# A nanobody against a Halovenus tetratricopeptide repeat protein

The target was a tetratricopeptide repeat-containing protein from Halovenus, or possibly one domain of it: MSHDSPPDVTAVLGQLLSAGQQAAEDGDTETALSTVESAERVISNKVPNEHERKRLLHGCQRVRAHLGPDGTGDGAVAAEYLAAMERQVGEE

The starting binder was a 113-residue nanobody: QVQLQESGGGLVQAGGSLRLSCAASGNISDNIGDGWYRQAPGKEREFVAAILKNGLPLYADSVKGRFTISRDNAKNTVYLQMNSLKPEDTAVYYCASDFLAYWGQGTQVTVSS

This is the structural model for those sequences.
């Protein structure tokens, strides 16, 4: 049996990643970073599969890199990473 | 260790309102997010709403526009205002502190048609 995350973890991550994607698309960098921070906490504490956890955390790092510290980064690229992460979480 | 106690559940007619409360035994002001989940008989527990540390609310699509989450850090309490309730909202509602780190025991919400 796979090391799948529990359904409530998957649902929360999906909502966080979707909200982050929308915020990044809208240029709302502060909200996007806040959703990433929350996602990182959930991933670190609640995703049991080590490979999935590492991939998702790496994705969070990529999102942060593309958002930039003051919203000067590429929100569209950050949103693409968030969308890919959301699909990864949904791969039951 | 944080202890959580839900209250405010009960029986209500469709279209009615309820307000759930989740009282925490410890300080929740530094939590990165707190929220509500629900489980109907025979179904998996599902996300309902969360409020992030910065105050941003998140909602499942099925409850957007009807439910409002809020947090009172001084009282260490998270609230869920549920309006326009539907029979599909019937479930045991659980609060979870610090994004799934701590869970309450649940409160039953039953919406009759």
């Amino acid at each position: 049996m796979s090391h799948d995350s529990p359904p409530d973890v998957t649902a929360v991550l999906g909502q966080l990643l979707s909200a982050g994607q929308q915020a990044a698309e809208d240029g709302d960098t502060e909200t996007a970073l806040s959703t990433v921070e929350s996602a990182e906490r959930v991933i670190s504490n609640k995703v049991p599969n080590e490979h999935e956890r590492k991939r998702l955390l790496h994705g969070c790092q990529r999102v942060r890199a593309h958002l930039g510290p003051d919203g000067t980064g590429d929100g569209a690229v950050a949103a693409e990473y968030l969308a890919a992460m959301e699909r990864q979480v949904g791969e039951e | 260790q944080v202890q959580l106690q839900e209250s405010g559940g009960g029986l209500v007619q469709a279209g009615g309102s309820l307000r759930l409360s989740c009282a925490a035994s410890g300080n929740i002001s530094d939590n990165i997010g707190d929220g509500w989940y629900r489980q109907a008989p025979g179904k998996e527990r599902e996300f309902v709403a969360a409020i992030l540390k910065n105050g941003l609310p998140l909602y499942a699509d099925s409850v957007k526009g009807r439910f409002t989450i809020s947090r009172d850090n001084a009282k260490n309490t998270v609230y869920l205002q549920m309006n326009s309730l539907k029979p599909e909202d019937t479930a045991v509602y659980y609060c979870a502190s610090d994004f799934l780190a701590y869970w309450g025991q649940g409160t039953q919400v039953t919406v009759s048609s």

Residues are numbered sequentially along each chain, with no antibody numbering scheme. The site lay on the target's helices, between Pro7 and Lys46, where hydrophobic Val9, Val12, Leu16 and Val42 sat among polar and charged residues such as Asp8, Ser38 and Arg41. The nanobody met it with its CDR loops and part of its framework.

All structures were computed, and every effect on binding was a judgment from a predicted interface, never a measurement. Each variant was made from the best design so far, called the current lead, and compared with it.

## 1. Leu56 to Pro

The binder's Leu56, in CDR2, rested against the target's Thr31. With Pro in its place, the binder was predicted to fall far short of the current lead, still the starting design.

No reliable bound structure emerged. Proline restricts the backbone and lacks an amide hydrogen, so it may have distorted the loop while also reaching less far toward the target.

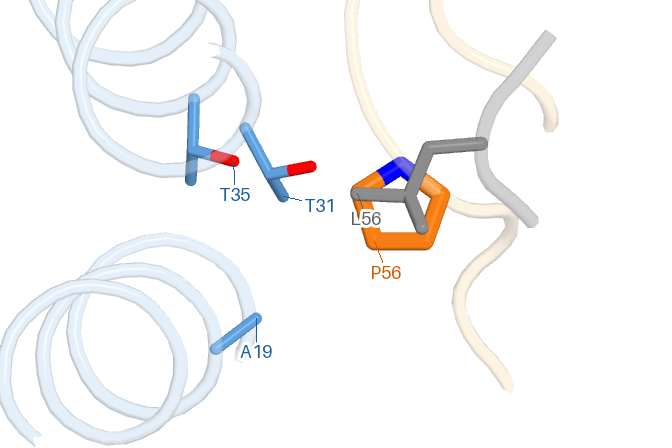
Leu56 to Pro near the target's Ala19, Thr31 and Thr35, with the old side chain gray, the new one orange and target residues blue. These views use one predicted model apiece and draw its polar contacts as dashes; the text counts only contacts that most of the models share.

## 2. Phe99 to Arg

In CDR3, the binder's Phe99 lay against the target's Val12, Leu16, Ser38 and Val42. Arg here gave a far worse predicted binder.

The variant could not be placed on the target with confidence. Burying a charge on this largely hydrophobic patch was probably costly, and the target's nearby Arg41 may have repelled it.

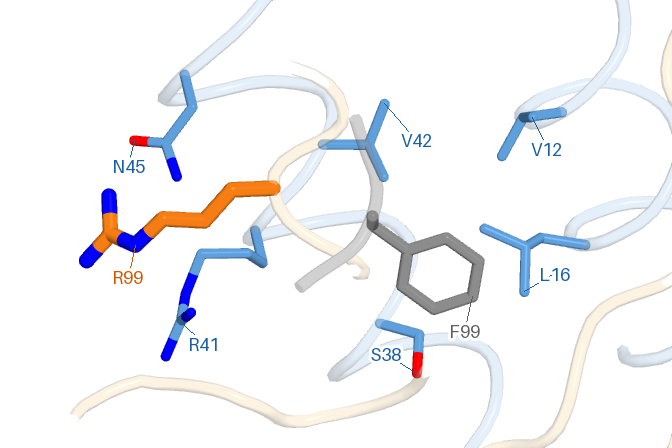
Phe99 to Arg, overlaid on the earlier design's pose, near the target's Val12, Leu16, Arg41 and Val42.

## 3. Phe99 to Thr

This edit swapped the same ring, with its contacts from the target's Val12 to Val42, for a short, branched alcohol. The target was expected to find the result a much looser partner.

Its binding position was uncertain. Threonine is neutral, so charge could not be the whole problem at this position; it probably left the patch poorly covered.

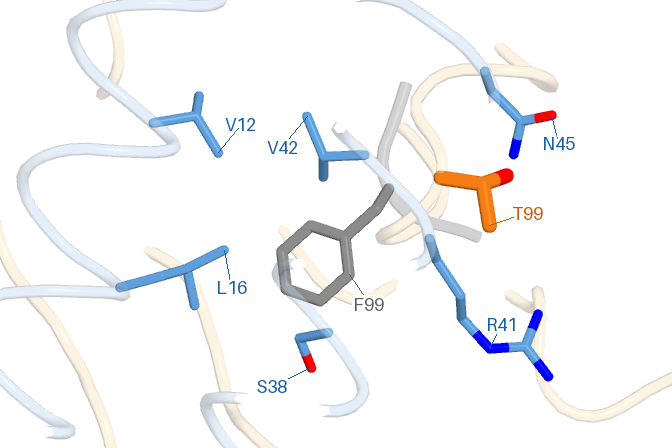
Phe99 to Thr among the target's Val12, Leu16, Ser38 and Val42.

## 4. Phe99 to Ser

Ser, smaller still, replaced the binder's Phe99 over the target's valines and Leu16. This variant was predicted to bind less tightly than the current lead.

Again there was no dependable complex, and lost hydrophobic packing was the likely cause. No contacts were available to explain why Ser cost less than Thr.

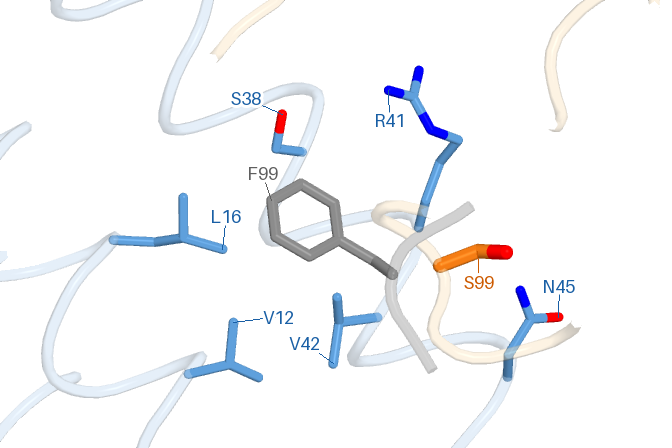
Phe99 to Ser beside the target's Val12, Leu16, Ser38 and Val42.

## 5. Leu58 to Asn

The binder's Leu58, in CDR2, touched the target's Leu16. With Asn there, the binder greatly underperformed the current lead in the prediction.

The modelled arrangement was too uncertain to interpret. Asparagine resembles leucine in size, which suggested that polarity was the trouble: an amide gives up hydrogen bonds to water and gets none back from a leucine side chain.

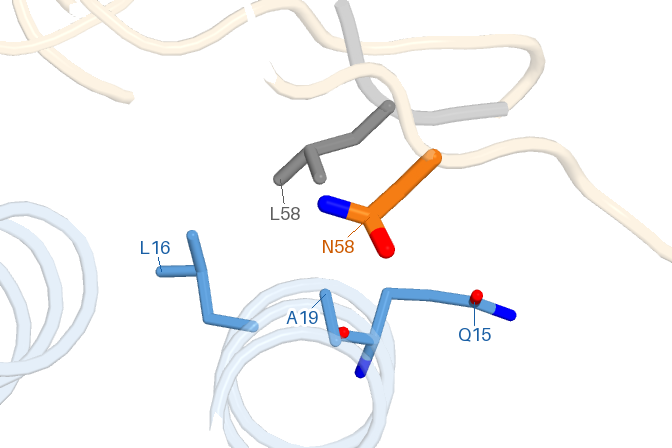
Leu58 to Asn near the target's Gln15, Leu16 and Ala19.

## 6. Tyr59 to Gln

The binder's Tyr59, also in CDR2, only grazed the target's Gln15. Gln here brought essentially no change in predicted binding, and the edit was not kept.

The new residue made the same faint contact. The side chain at this position probably contributed little to the interface.

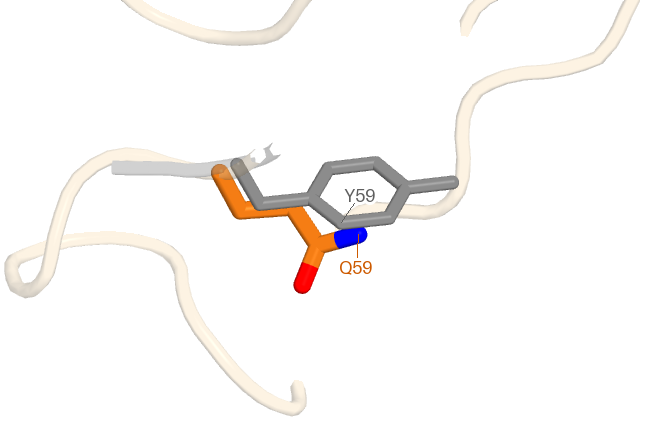
Tyr59 to Gln, with no target residue close enough to be drawn.

## 7. Leu52 to Tyr

The binder's Leu52, in CDR2, nestled against the target's Leu16 and Thr35. With Tyr engineered in, the target was expected to find the nanobody a far looser partner.

No trustworthy docking resulted. A long, rigid ring with a hydroxyl tip may not have fitted the space that leucine occupied.

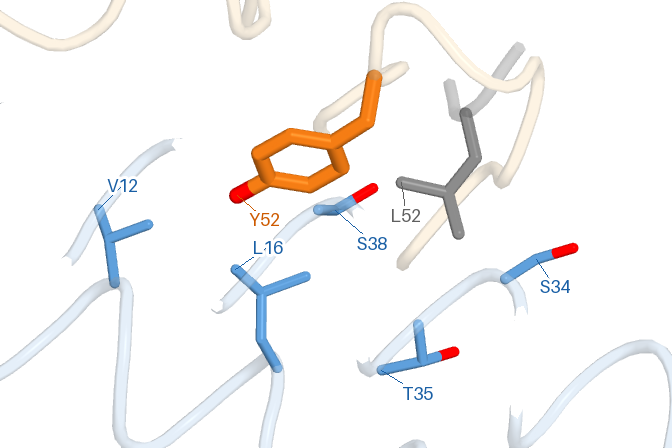
Leu52 to Tyr near the target's Leu16, Ser34, Thr35 and Ser38.

## 8. Asp98 to Leu

The binder's Asp98, in CDR3, formed a salt bridge with the target's Arg41. The Leu variant was predicted to bind far less tightly than the current lead.

It had no well-defined place on the target. Leucine branches like aspartate but carries no charge, so the lost pairing with the arginine was the likely reason.

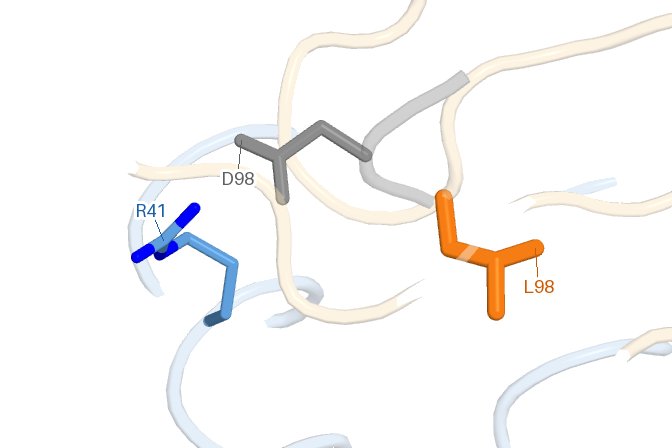
Asp98 to Leu, overlaid on the earlier design's pose, beside the target's Arg41.

## 9. Asp98 to Met

Next, the longer, more flexible Met replaced that acidic partner of the target's Arg41. With Met in place, the modelled binder fell far behind the current lead.

This complex was also unreliable. Similar losses with differently shaped nonpolar side chains strengthened the inference that the negative charge mattered.

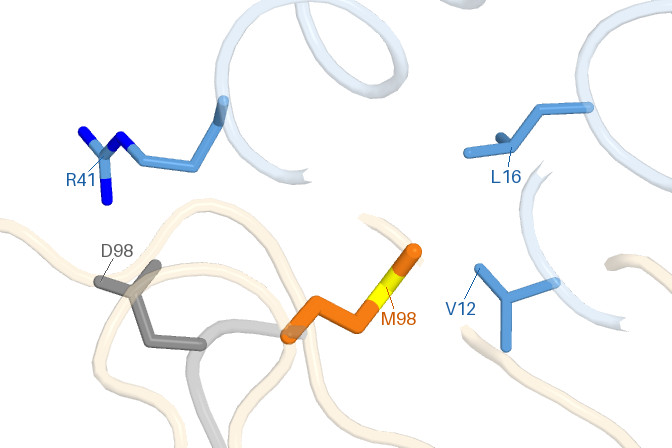
Asp98 to Met, overlaid on the earlier design's pose, near the target's Val12, Leu16 and Arg41.

## 10. Leu100 to Ile

The binder's Leu100, in CDR3, leaned on the target's Val9, Val12 and Lys46 and made a backbone hydrogen bond to Lys46. Ile here gave a worse predicted binder.

The prediction settled on no convincing arrangement. Isoleucine is about as hydrophobic as leucine but branches closer to the backbone, which may have made for an awkward fit in this design.

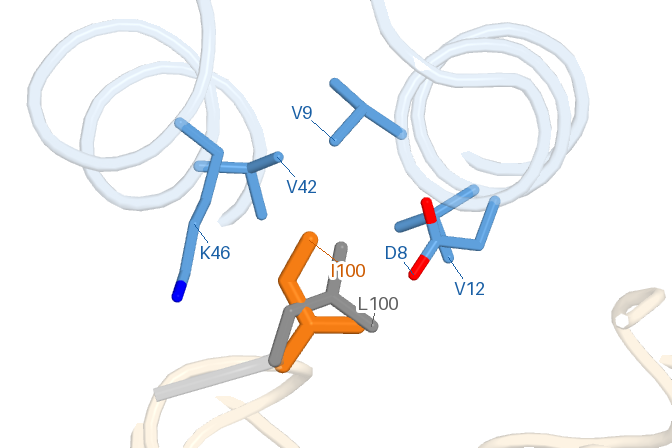
Leu100 to Ile among the target's Asp8, Val9, Val12, Val42 and Lys46.

## 11. Phe99 to Asn

Asn replaced the binder's Phe99, which covered the target's Val12, Leu16, Ser38 and Val42. The target was expected to find this variant a looser partner.

How it would sit was unclear. Like Arg, Thr and Ser, it brought a polar group to a surface that seemed to prefer hydrocarbon.

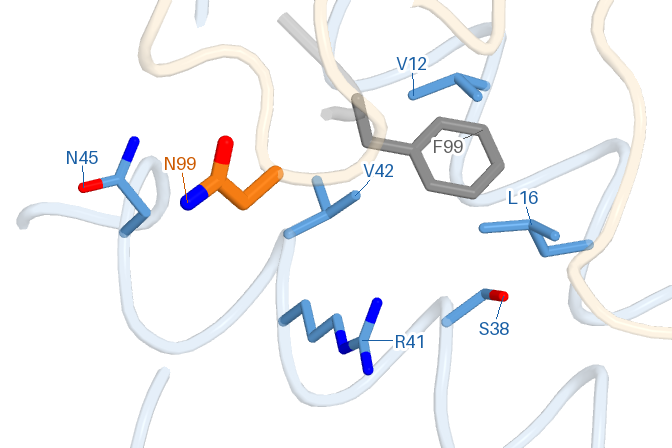
Phe99 to Asn facing the target's Val12, Leu16, Ser38 and Val42.

## 12. Tyr59 to Phe

This edit removed the hydroxyl from the binder's Tyr59, which just brushed the target's Gln15. The variant was predicted to bind about as well as the current lead, which stayed unchanged.

Phe59 was equally peripheral. Taken with the Gln variant, this suggested that the interface needed neither the hydroxyl nor the ring.

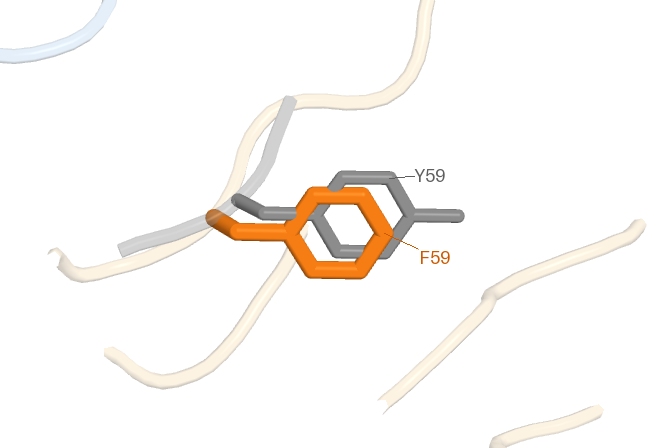
Tyr59 to Phe, with no target residue near enough to show.

## 13. Ile32 to Val

The binder's Ile32, in CDR1, pressed against the target's Ser38 and Arg41, and its backbone hydrogen-bonded to Ser38. With Val in place, the binder was predicted to outperform the current lead, and it became the new one.

Val32 kept those interactions and also touched the target's Glu37. Trimming a carbon while keeping the branch may have let the loop settle more snugly against the helix.

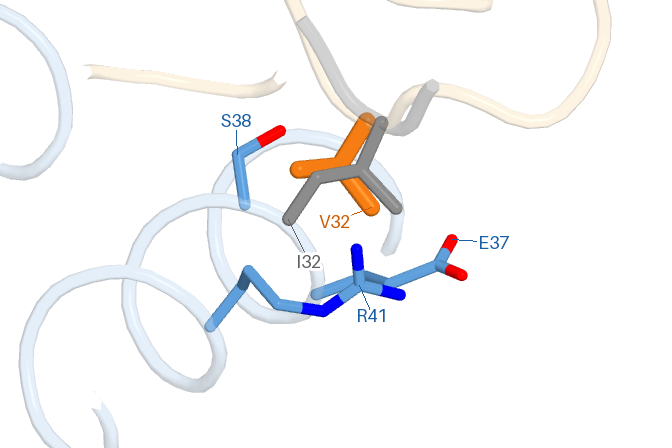
Ile32 to Val against the target's Glu37, Ser38 and Arg41.

## 14. Leu56 to Tyr

In the Val32 lead, the binder's Leu56 only skimmed the target's Ala19, Thr31 and Thr35. Tyr here gave a better predicted binder, and the edit was carried forward.

Tyr56 packed against the target's Thr31. Elsewhere, the binder's Leu52 gained contact with the target's Ser34, while the binder's Leu58 lost contact with the target's Gln15. The broad ring probably spanned a gap that leucine had left, without the backbone restriction of proline.

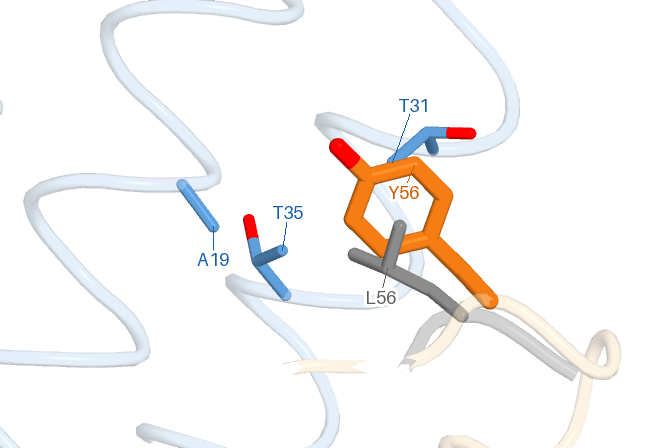
Leu56 to Tyr near the target's Ala19, Thr31 and Thr35.

## 15. Phe99 to Leu

In the lead carrying Val32 and Tyr56, the binder's Phe99 still lay on the target's Val12, Leu16, Ser38 and Val42. With Leu engineered in, the target was expected to find it a tighter partner, and this variant became the current lead.

Leu99 retained only the contacts with Ser38 and Val42. However, the binder's Asp30 gained a backbone hydrogen bond to the target's Arg41, and the framework's Tyr37 and Glu44 picked up contacts with the target's Asp8 and Pro7, respectively. Unlike the polar replacements, leucine kept the position hydrophobic, and its smaller bulk may have let the rest of the nanobody seat better.

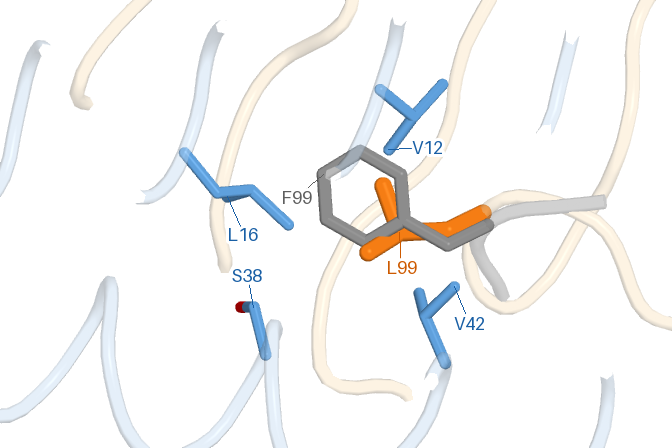
Phe99 to Leu among the target's Val12, Leu16, Ser38 and Val42.

## 16. Leu100 to Ile

This edit was now tried beside Leu99, where the binder's Leu100 touched the target's Asp8, Val9, Val12, Val42 and Lys46, with a backbone hydrogen bond to Lys46. The variant was predicted to bind about as well as the current lead, and Leu100 stayed.

Ile100 lost the Val12 contact and the hydrogen bond but kept the rest. The same edit had been harmful in the starting design, so the intervening edits may have made the interface more forgiving, though none could be singled out.

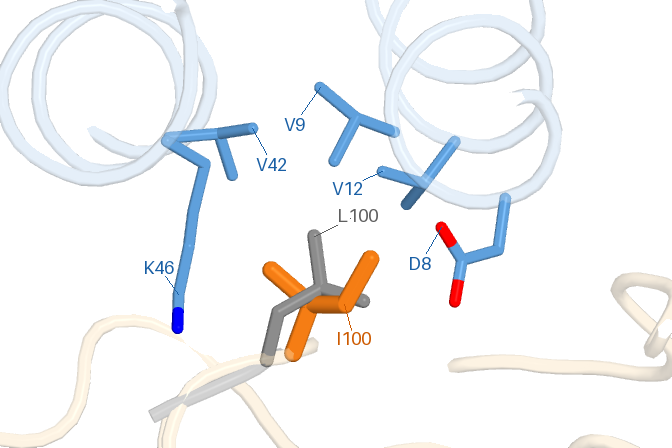
Leu100 to Ile near the target's Asp8, Val9, Val12, Val42 and Lys46.

## 17. Val32 to Gly

The binder's Val32 rested on the target's Glu37, Ser38 and Arg41. With Gly in place, the binder was predicted to underperform the current lead, so Val32 was retained.

Gly32 made a backbone hydrogen bond to the target's Ser38, but the packing was gone. Shrinking this residue evidently helped only up to a point, probably because glycine left the helix uncovered and the loop more flexible.

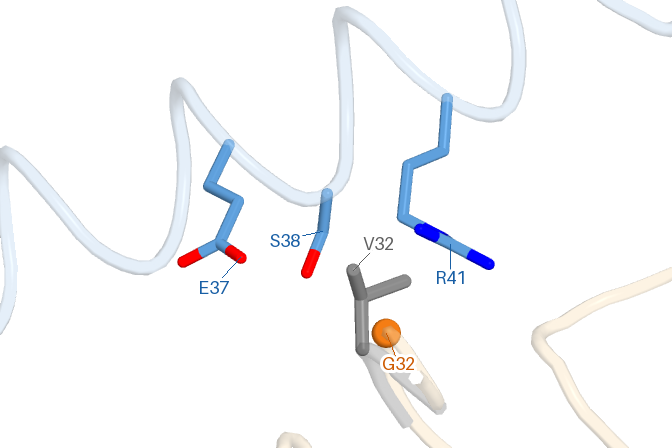
Val32 to Gly beside the target's Glu37, Ser38 and Arg41.

## What the predictions favored

The best design combined Ile32 to Val, Leu56 to Tyr and Phe99 to Leu. It had a confidently modelled interface and was predicted to bind far better than the start.

Its sequence was: QVQLQESGGGLVQAGGSLRLSCAASGNISDNVGDGWYRQAPGKEREFVAAILKNGYPLYADSVKGRFTISRDNAKNTVYLQMNSLKPEDTAVYYCASDLLAYWGQGTQVTVSS

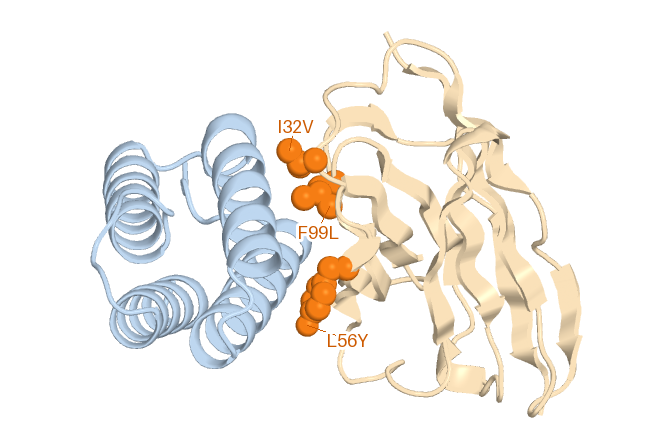
The whole final complex, with the target pale blue, the binder pale orange and side chains that differ from the start as orange spheres.

The predictions favored well-fitted hydrophobic side chains across the helices. In the binder, that meant leucines at 52 and 58 against the target's Leu16, at 99 against Ser38 and Val42, and at 100 against Val9, Val12 and Val42, where Ile was at best equivalent. They also favored a compact Val32 against the target's Glu37, Ser38 and Arg41, and a broad Tyr56 over Ala19 and Thr31.

Around this packing, they favored the binder's acidic Asp98 opposite the target's Arg41. The final model also had salt bridges from the binder's Asp30, Arg45 and Lys53 to the target's Arg41, Asp8 and Glu37, respectively, and framework packing by Tyr37 and Phe47 on the target's Val12, but no edit tested these. The binder's position 59 tolerated both replacements tried.

In the binder, the predictions argued against polar or charged side chains at 99, a polar one at 58, a nonpolar one at 98, a bulky ring at 52, proline at 56 and glycine at 32.